# Reshaping an antibody against a Spirochaetales PIN domain nuclease

A phenylalanine at the end of a helix stands out on this PIN domain nuclease from Spirochaetales: both chains of the starting antibody Fv reach it. All structures and effects described here come from a predictive model, and real binding may differ.

Target: MKPIYLLDTNIISEPSKPMPNKNVVNKILANIEHSCISSVVWAEILSGTKSLPEGKRKDYLFDYAINQIQKFFAILPFDDFAASVYSDMFSRLKQKGKLPAKMDLLIASTAISNNLILVTRNTRDFKDIKQVANLIIENWFEE

Starting antibody: VH: DVQLQESGPGLVKPSQSLSLTCTVTGYSITRKGTYNWIRQFPGNELEWMGYISNIGYKRYNPSLKSRISITRDTSKNQFFLQLNPVTTEDTATYYCARNSYQGGSRAYWGQGTLVTVSA VL: DIKMTQSPSLMSASPGEKVTMTCSASSSVWFLYWYQQKPRSSPKPWIYLINKLESGVPARFSGSGSGTSYSLTISSMEAEDAATYYCQQTQSSPYTFGAGTKLEIK

Folding the sequences together gives this model.
Amino acid sequence: MKPIYLLDTNIISEPSKPMPNKNVVNKILANIEHSCISSVVWAEILSGTKSLPEGKRKDYLFDYAINQIQKFFAILPFDDFAASVYSDMFSRLKQKGKLPAKMDLLIASTAISNNLILVTRNTRDFKDIKQVANLIIENWFEE
Amino acid sequence: DVQLQESGPGLVKPSQSLSLTCTVTGYSITRKGTYNWIRQFPGNELEWMGYISNIGYKRYNPSLKSRISITRDTSKNQFFLQLNPVTTEDTATYYCARNSYQGGSRAYWGQGTLVTVSA
Amino acid sequence: DIKMTQSPSLMSASPGEKVTMTCSASSSVWFLYWYQQKPRSSPKPWIYLINKLESGVPARFSGSGSGTSYSLTISSMEAEDAATYYCQQTQSSPYTFGAGTKLEIK
């Protein structure tokens, strides 16, 4: 299986919402065999779910993570090549005074190091990264 | 070749415990996926009972919550169903099944084992 | 609990006929699966995620639908397709099945 897309938290979580965006869901289903997530996104999903009060919503979201996300998507590690990509971008962005959120830089580094298209709703959060690296971004909310 | 096989007693008395084993061959139960128990009643109705995941997380059908336990032994590559206490309404064919679609993995079901709950 | 309703409960088709059976959910789902079961056999995974065929499933089978309404279609009935077909949702626990559609060959 050849991955093409790295899905950000806001994309992979959309199907779990009460009224999900149909274009996002359809694109996830159409591309499911070519999509993956980063370990950083997985950490965000699990920590967000585990932080919820005990109840039906926590149970539902935890079940979604285990029975859907983990079932269908590879979870890519943050490895030594991703770390090299990260450090290069970090130093260039720091020099320009344009450091983004560290989580976004980790996710972008995973995408770049694996030659993946980053799929996210928050394309503006990655605009400065695009100036120092070849990061290809799609927003499945808009297409 | 992945194979799941259910085993256990075919006859259980009411108020006692039903214990079933699913033996998995050709695939480690520590690999990604959920390891499920499903039953089919004499009228052919299917009921999902619960799962244990590759990392040990469990989810149960709320209709069974106080009676059901799903456990595993990764060294024997087995997972287990315990249902206690049982009534005659628990008479069914019991299936174990593995679900995962990542990396070309497929869903697999065992052949099923009939359990009759009778005095 | 999300209730899955299958229709019809029983149907017949001649060889070569197009067959369509439906599955509706009491609330919106999109993690939806179909199973084929023949007498004295376990249910076999048949279609996953609405429209994706399991390995070995003939191309004459297809799945479609969205929201609360889903269909399994056989473009041209063959004798070996006579079976009971079940739908299942895994959108929300408990993962409920429909009551099945029994398809017979004429």

Numbering runs sequentially along each chain. That phenylalanine is target Phe72. Broadly, the heavy chain follows the target from Asp59 to Ala74, while the light chain also reaches Pro15, Val25, Leu29, Ile32 and Glu33. Each variant is built on and compared with the incumbent, the best design so far.

## Variant 1

Tryptophan goes in place of heavy-chain Tyr57, which lies against target Phe62 and Ile66, and lysine in place of light-chain Trp30, which covers target Pro15, Val25 and Leu29.

Predicted affinity falls sharply, and the model cannot place the antibody reliably. Extra bulk at the first site or charge on the second, nonpolar patch could be responsible.

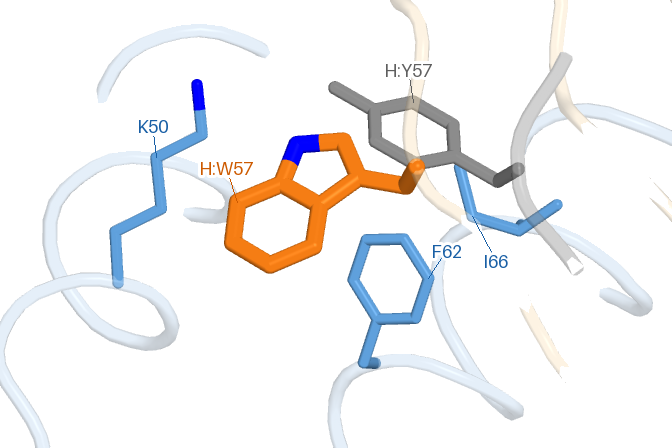
Tryptophan in place of heavy-chain Tyr57 near target Lys50, Phe62 and Ile66, with the old side chain gray, the new one orange and target residues blue. Throughout, dashed lines are the polar contacts of just the one model drawn; only those that persist from model to model count as bonds in the text.

## Variant 2

Histidine replaces heavy-chain Asn99, which grazes target Lys71. Asparagines replace light-chain Phe31, which meets target Tyr64, Gln68 and Phe72, and light-chain Leu49, which meets target Ile32 and Phe72.

The modelled interaction gets much weaker, with no dependable binding geometry. Small polar amides are probably poor substitutes for the hydrophobic cover around target Phe72.

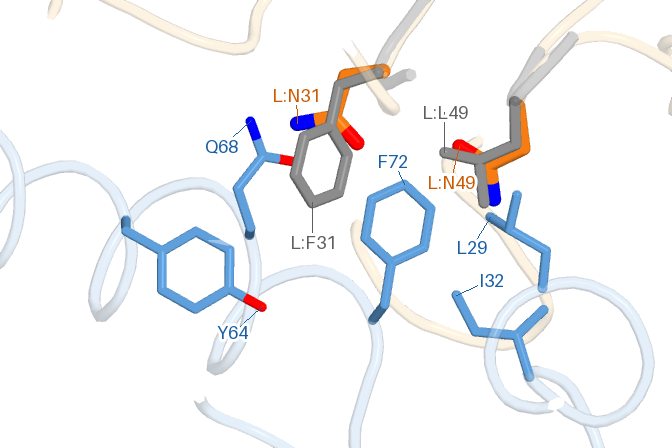
Asparagines in place of light-chain Phe31 and Leu49, overlaid on the earlier pose with target Leu29, Ile32, Tyr64, Gln68 and Phe72.

## Variant 3

This variant has isoleucine in place of heavy-chain Tyr57, beside target Phe62 and Ile66, and tyrosine in place of light-chain Thr90, whose backbone and side chain hydrogen-bond to target Gln68.

Predicted affinity is far lower, and the arrangement is again uncertain. A large ring may not fit where threonine does, and isoleucine lacks tyrosine's reach.

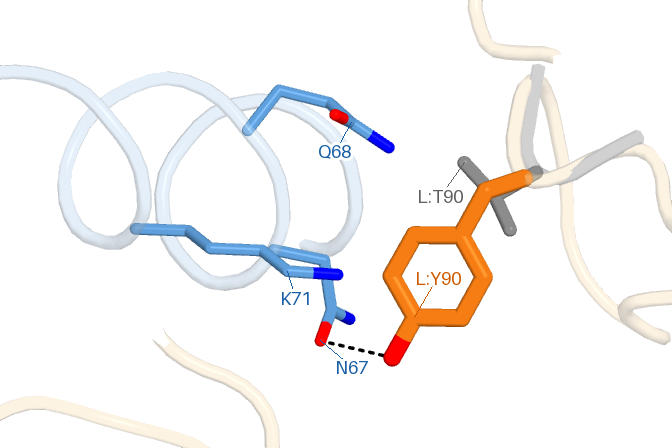
Tyrosine in place of light-chain Thr90, with target Asn67, Gln68 and Lys71.

## Variant 4

Heavy-chain Tyr51, which hydrogen-bonds to target Asp63 and rests on Ile66 and Asn67, becomes histidine. Heavy-chain Asn99, at the fringe of target Lys71, becomes leucine.

The modelled interaction gets weaker. Histidine only brushes target Asp63 and Asn67, and leucine remains marginal at Lys71. The shorter ring probably cannot span the gap that tyrosine bridges.

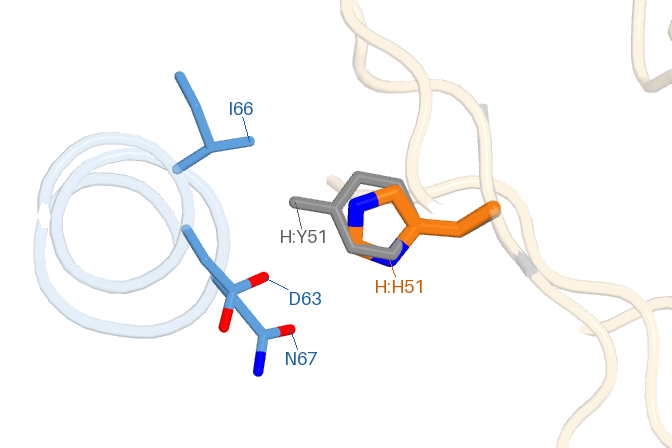
Histidine in place of heavy-chain Tyr51, with target Asp63, Ile66 and Asn67.

## Variant 5

In heavy-chain CDR3, leucine replaces Ser100, which just reaches target Lys71. Alanine replaces heavy-chain Gln102, which forms a backbone-to-backbone hydrogen bond with target Lys71 and touches Phe72, Phe73 and Ala74.

Predicted affinity rises, making this the incumbent. Leucine settles against target Lys71, plausibly using the lysine's hydrocarbon stem. Alanine gives up target Ala74 but keeps both phenylalanines and the backbone bond, and heavy-chain Lys32 gains contact with target Ile75. Neither replacement can be credited alone.

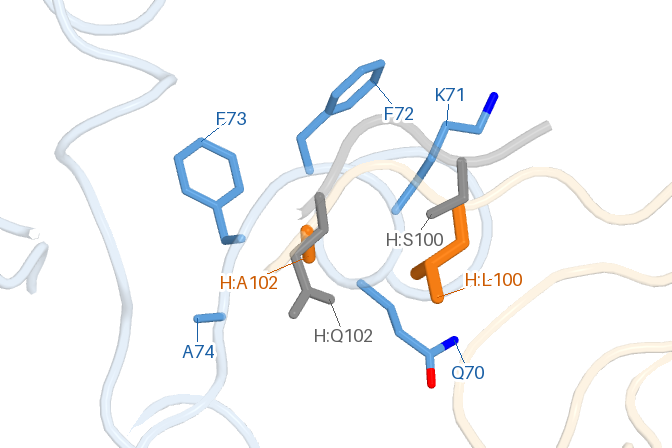
Leucine and alanine in place of heavy-chain Ser100 and Gln102, with target Gln70 through Ala74.

## Variant 6

Arginine goes in place of heavy-chain Gly33, which skims target Gln70, and alanine in place of light-chain Thr90, the hydrogen-bonding partner of target Gln68.

The result is a much weaker modelled interaction. Arginine finds no lasting partner, and alanine keeps only the backbone bond. Heavy-chain Tyr101 gains hydrogen bonds, but heavy-chain Tyr51 comes away from target Ile66 and Asn67. Both the missing hydroxyl and crowding at the former glycine may contribute.

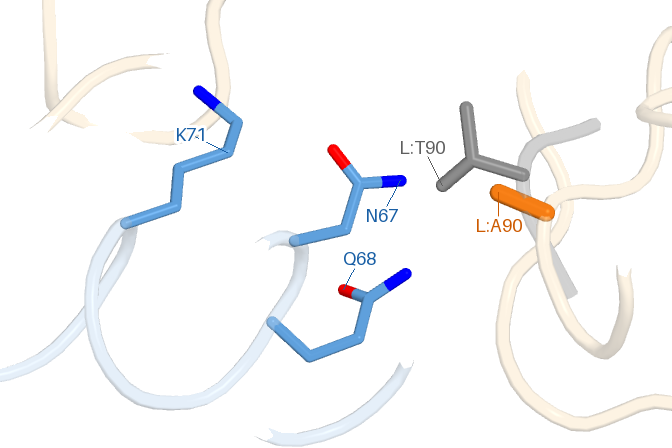
Alanine in place of light-chain Thr90, with target Asn67, Gln68 and Lys71.

## Variant 7

Leucine replaces heavy-chain Thr34, hydrogen-bonded to target Asn67. Aspartate replaces heavy-chain Tyr57, which lies on target Phe62 and Ile66 and here also bonds to the Asp59 backbone. Asparagine replaces light-chain Phe31, beside target Tyr64, Gln68 and Phe72.

Predicted affinity drops steeply. Leucine touches target Ile66 and Asn67 without the hydrogen bond, aspartate retains only Phe62, and asparagine only bonds to Gln68. Heavy-chain Arg59 also loses its salt bridge to target Asp59. A new polar contact apparently cannot repay so much lost aromatic surface.

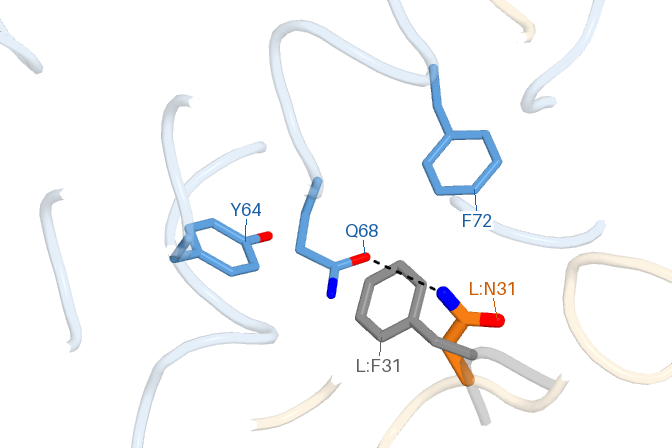
Asparagine in place of light-chain Phe31, with target Tyr64, Gln68 and Phe72.

## Variant 8

Heavy-chain Ile55, resting on target Ile66, becomes glutamate. Light-chain Tyr95, which lies against and hydrogen-bonds to target Asp63 and Asn67, becomes glutamine.

The modelled interaction gets stronger, and both replacements carry forward. Yet glutamate merely grazes target Gln70, glutamine merely grazes Asn67, and heavy-chain Thr34 loses its bond to that asparagine. The contacts do not explain the gain.

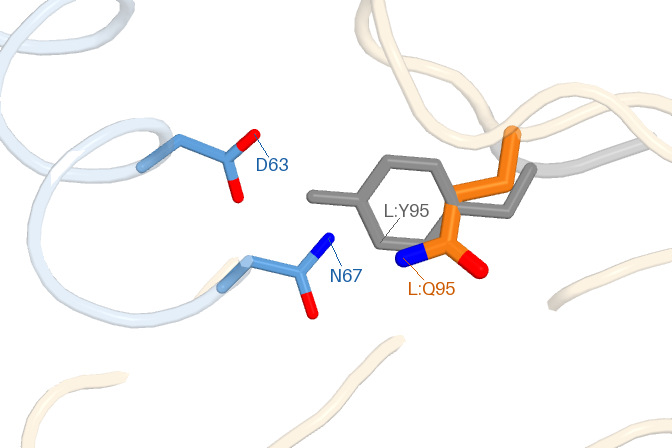
Glutamine in place of light-chain Tyr95, with target Asp63 and Asn67.

## Variant 9

Tyrosine replaces heavy-chain Lys32, which touches target Gln70 and now bonds to the Phe73 backbone. Glycine replaces heavy-chain Asn54 and arginine replaces heavy-chain Asn99, which lightly touch target Gln70 and Lys71 respectively.

Predicted affinity is much lower. Tyrosine keeps target Gln70 but loses the backbone bond, and glycine makes no stable contact. Arginine presses a positive charge against target Lys71, so repulsion is a plausible contributor.

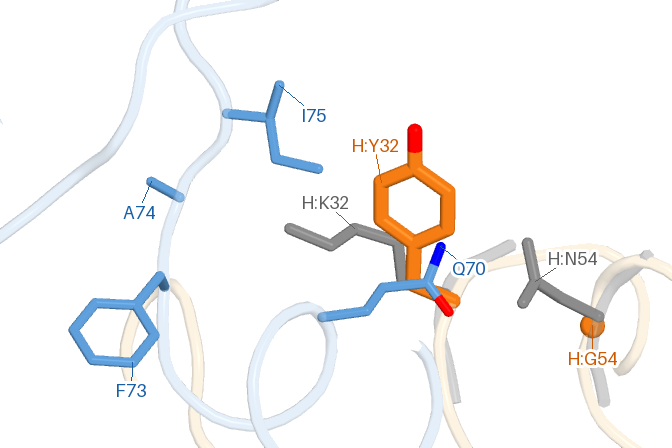
Tyrosine and glycine in place of heavy-chain Lys32 and Asn54, with target Gln70, Phe73, Ala74 and Ile75.

## Variant 10

Glutamine goes in place of heavy-chain Tyr101, which lies over target Lys71 and Phe72 and bonds backbone to backbone with the lysine. Phenylalanine goes in place of light-chain Tyr33, another neighbor of target Phe72.

Here the modelled interaction gets far weaker. Both new residues still touch target Phe72, and the backbone bond survives, but glutamine no longer covers Lys71. Losing that ring is the likelier cause, although the light-chain hydroxyl may matter too.

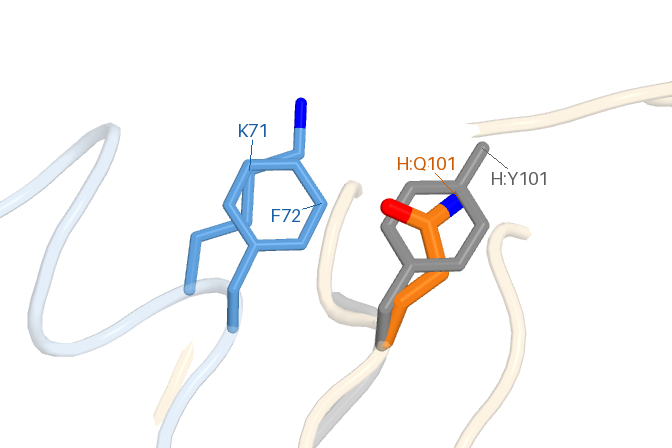
Glutamine in place of heavy-chain Tyr101, with target Lys71 and Phe72.

## Variant 11

Methionine replaces heavy-chain Ala102, which bonds to the target Lys71 backbone and touches Phe72 and Phe73. Tyrosine replaces light-chain Trp30, now spanning target Pro15, Pro20, Val25 and Leu29.

Predicted affinity falls. Methionine keeps alanine's contacts and adds target Ala74, while tyrosine holds only Pro20 and Val25. Reaching target Ala74, as the original glutamine also does, seems to offer little, though the cause of the loss is not isolated.

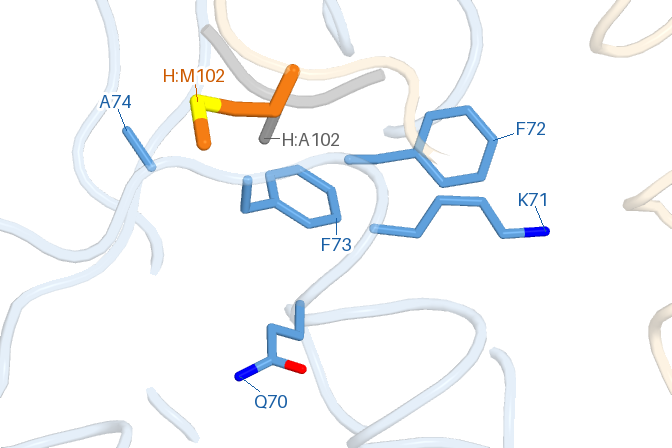
Methionine in place of heavy-chain Ala102, with target Gln70 through Ala74.

## Variant 12

Threonine replaces heavy-chain Lys32, which contacts target Gln70 and the Phe73 backbone. Valine replaces light-chain Trp30, over the target's Pro15, Pro20, Val25 and Leu29. Histidine replaces light-chain Gln95, which skims target Asn67.

Predicted affinity is essentially unchanged, so the incumbent stays. Threonine keeps only target Gln70, and valine keeps Val25 and Leu29. Histidine bonds to target Asp63 and rests on Asn67, while light-chain Phe31 and Gln91 pick up target Pro15. Gains may offset losses, but neither the lysine nor the tryptophan appears indispensable.

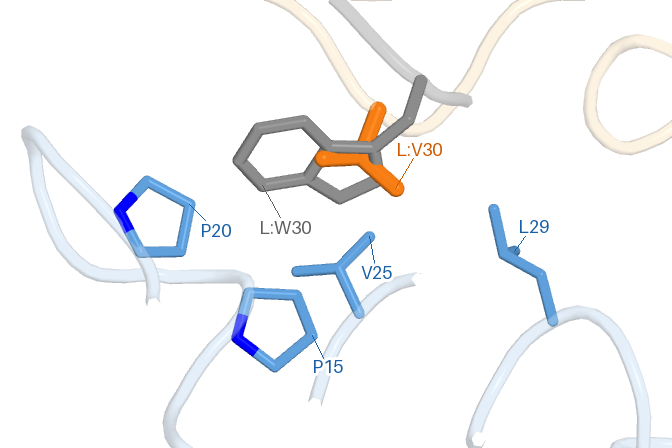
Valine in place of light-chain Trp30, with target Pro15, Pro20, Val25 and Leu29.

## Variant 13

Light-chain Tyr48, a framework residue hydrogen-bonded to target Glu33, becomes asparagine. Light-chain Leu49, against target Ile32 and Phe72, becomes tyrosine.

A large fall in predicted affinity follows, and the model settles on no trustworthy complex. Asparagine may be too short to reach the glutamate, and tyrosine too bulky for leucine's space.

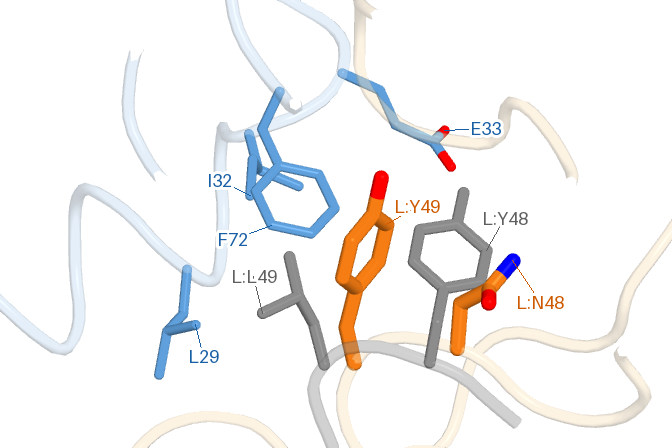
Asparagine and tyrosine in place of light-chain Tyr48 and Leu49, with target Leu29, Ile32, Glu33 and Phe72.

## Variant 14

Histidine goes in place of heavy-chain Asn54, which grazes target Gln70. Aspartate replaces heavy-chain Ala107 and phenylalanine replaces light-chain Leu32, neither of which consistently touches the target.

Predicted affinity is higher, and this becomes the incumbent. The new residues stay as peripheral as the old ones. Elsewhere, heavy-chain Lys32 bonds to the target Gln70 backbone, heavy-chain Asn99 closes on target Lys71, and light-chain Leu49 reaches target Leu29. The benefit may be indirect, through how the loops are supported.

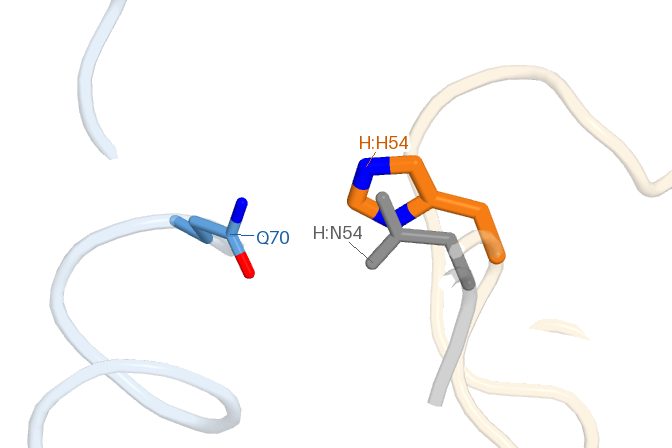
Histidine in place of heavy-chain Asn54, with target Gln70.

## Variant 15

Tyrosine replaces heavy-chain Glu55, at the edge of target Gln70, and isoleucine replaces light-chain Lys52, which hydrogen-bonds to the target Leu29 backbone.

The modelled interaction gets weaker. Tyrosine touches and bonds to target Trp42, but isoleucine only brushes Ile32 and Glu33, and light-chain Leu49 loses target Leu29. Isoleucine's side chain cannot donate a hydrogen bond, which may loosen this edge.

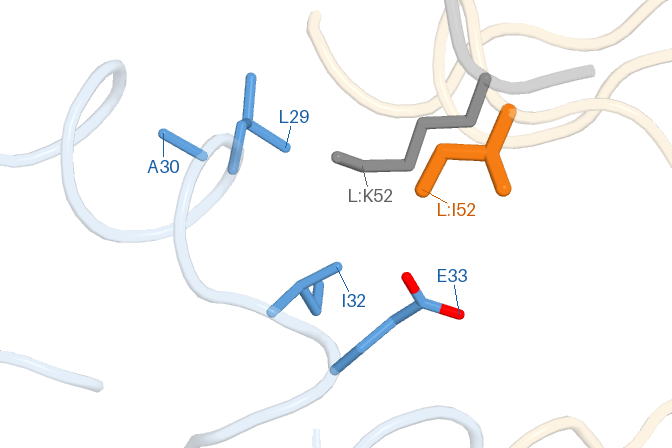
Isoleucine in place of light-chain Lys52, with target Leu29, Ala30, Ile32 and Glu33.

## Variant 16

Histidine replaces heavy-chain Tyr51, the partner of target Asp63, Ile66 and Asn67. Proline replaces heavy-chain Leu100, which lies against target Lys71.

Predicted affinity falls a long way. Histidine scarcely reaches target Asn67. Proline's backbone bonds to target Lys71, but heavy-chain Tyr101 loses its own backbone bond and its contact with target Phe72, and heavy-chain Ala102 leaves target Phe73. Proline probably distorts the loop, compounding the loss of tyrosine.

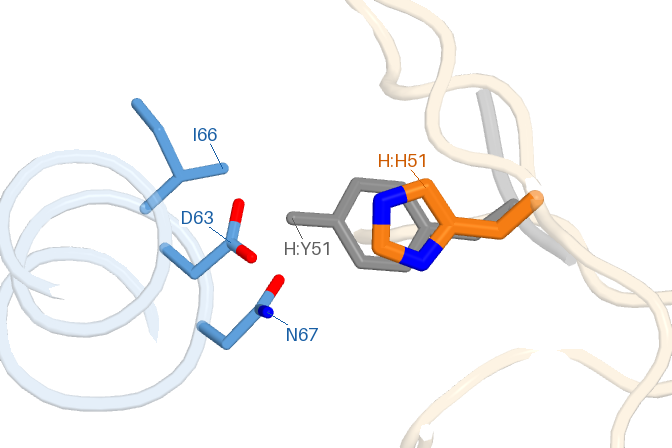
Histidine in place of heavy-chain Tyr51, with target Asp63, Ile66 and Asn67.

## Variant 17

Lysine replaces heavy-chain Tyr51, which meets target Asp63, Ile66 and Asn67. Arginine replaces heavy-chain Tyr57, on target Phe62 and Ile66. Histidine replaces light-chain Tyr48, bonded to target Glu33.

The modelled interaction gets much weaker. Lysine only bonds to target Asn67, arginine skims Ile66 and Gln70, and histidine has no persistent contact. Heavy-chain Lys32 also loses its hold. Flexible, charged side chains seem unable to cover this helix as the rings do.

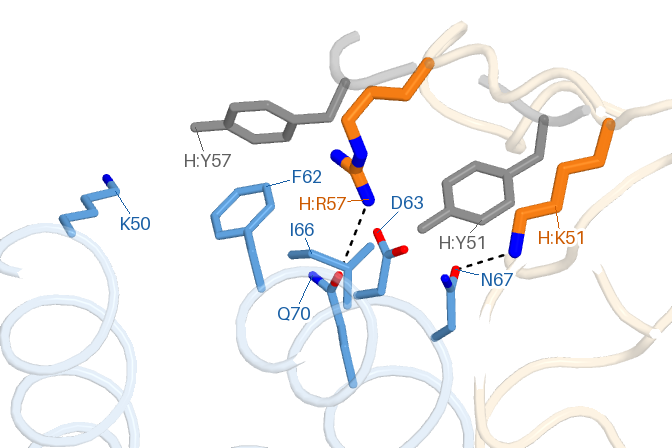
Lysine and arginine in place of heavy-chain Tyr51 and Tyr57, with target Lys50, Phe62, Asp63, Ile66, Asn67 and Gln70.

## What the predictions favor

The best design is variant 14, with far higher predicted affinity than the start and a confidently modelled interface. It carries heavy-chain His54, Glu55, Leu100, Ala102 and Asp107, plus light-chain Phe32 and Gln95.

Final antibody: VH: DVQLQESGPGLVKPSQSLSLTCTVTGYSITRKGTYNWIRQFPGNELEWMGYISHEGYKRYNPSLKSRISITRDTSKNQFFLQLNPVTTEDTATYYCARNLYAGGSRDYWGQGTLVTVSA VL: DIKMTQSPSLMSASPGEKVTMTCSASSSVWFFYWYQQKPRSSPKPWIYLINKLESGVPARFSGSGSGTSYSLTISSMEAEDAATYYCQQTQSSPQTFGAGTKLEIK

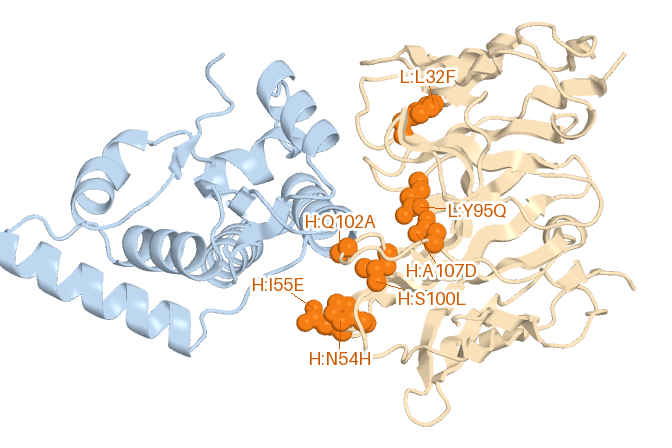
The final complex, with the target pale blue, the antibody pale orange and side chains that differ from the start as orange spheres.

Because replacements come in groups, preferences at single positions are inferences. The predictions favor hydrophobic cover around target Phe72, from heavy-chain Tyr101 and light-chain Phe31, Tyr33 and Leu49. Target Lys71 suits backbone hydrogen bonds from heavy-chain 101 and 102, with leucine at 100 and a small side chain sufficient at 102.

Along target Phe62 to Asn67, tyrosines are favored at heavy-chain 51 and 57: every variant changing either has lower predicted affinity. Light-chain Thr90, Tyr48 and Lys52 supply well-placed hydrogen bonds to target Gln68, Glu33 and the Leu29 backbone. Light-chain 30 faces a nonpolar patch but may not need a large ring.

The models argue against small polar residues around target Phe72, positive charge beside target Lys71, proline at heavy-chain 100, and extra bulk at light-chain 49 or 90. There is more room to explore at light-chain 95 and the periphery, where predicted affinity can rise without new direct contacts.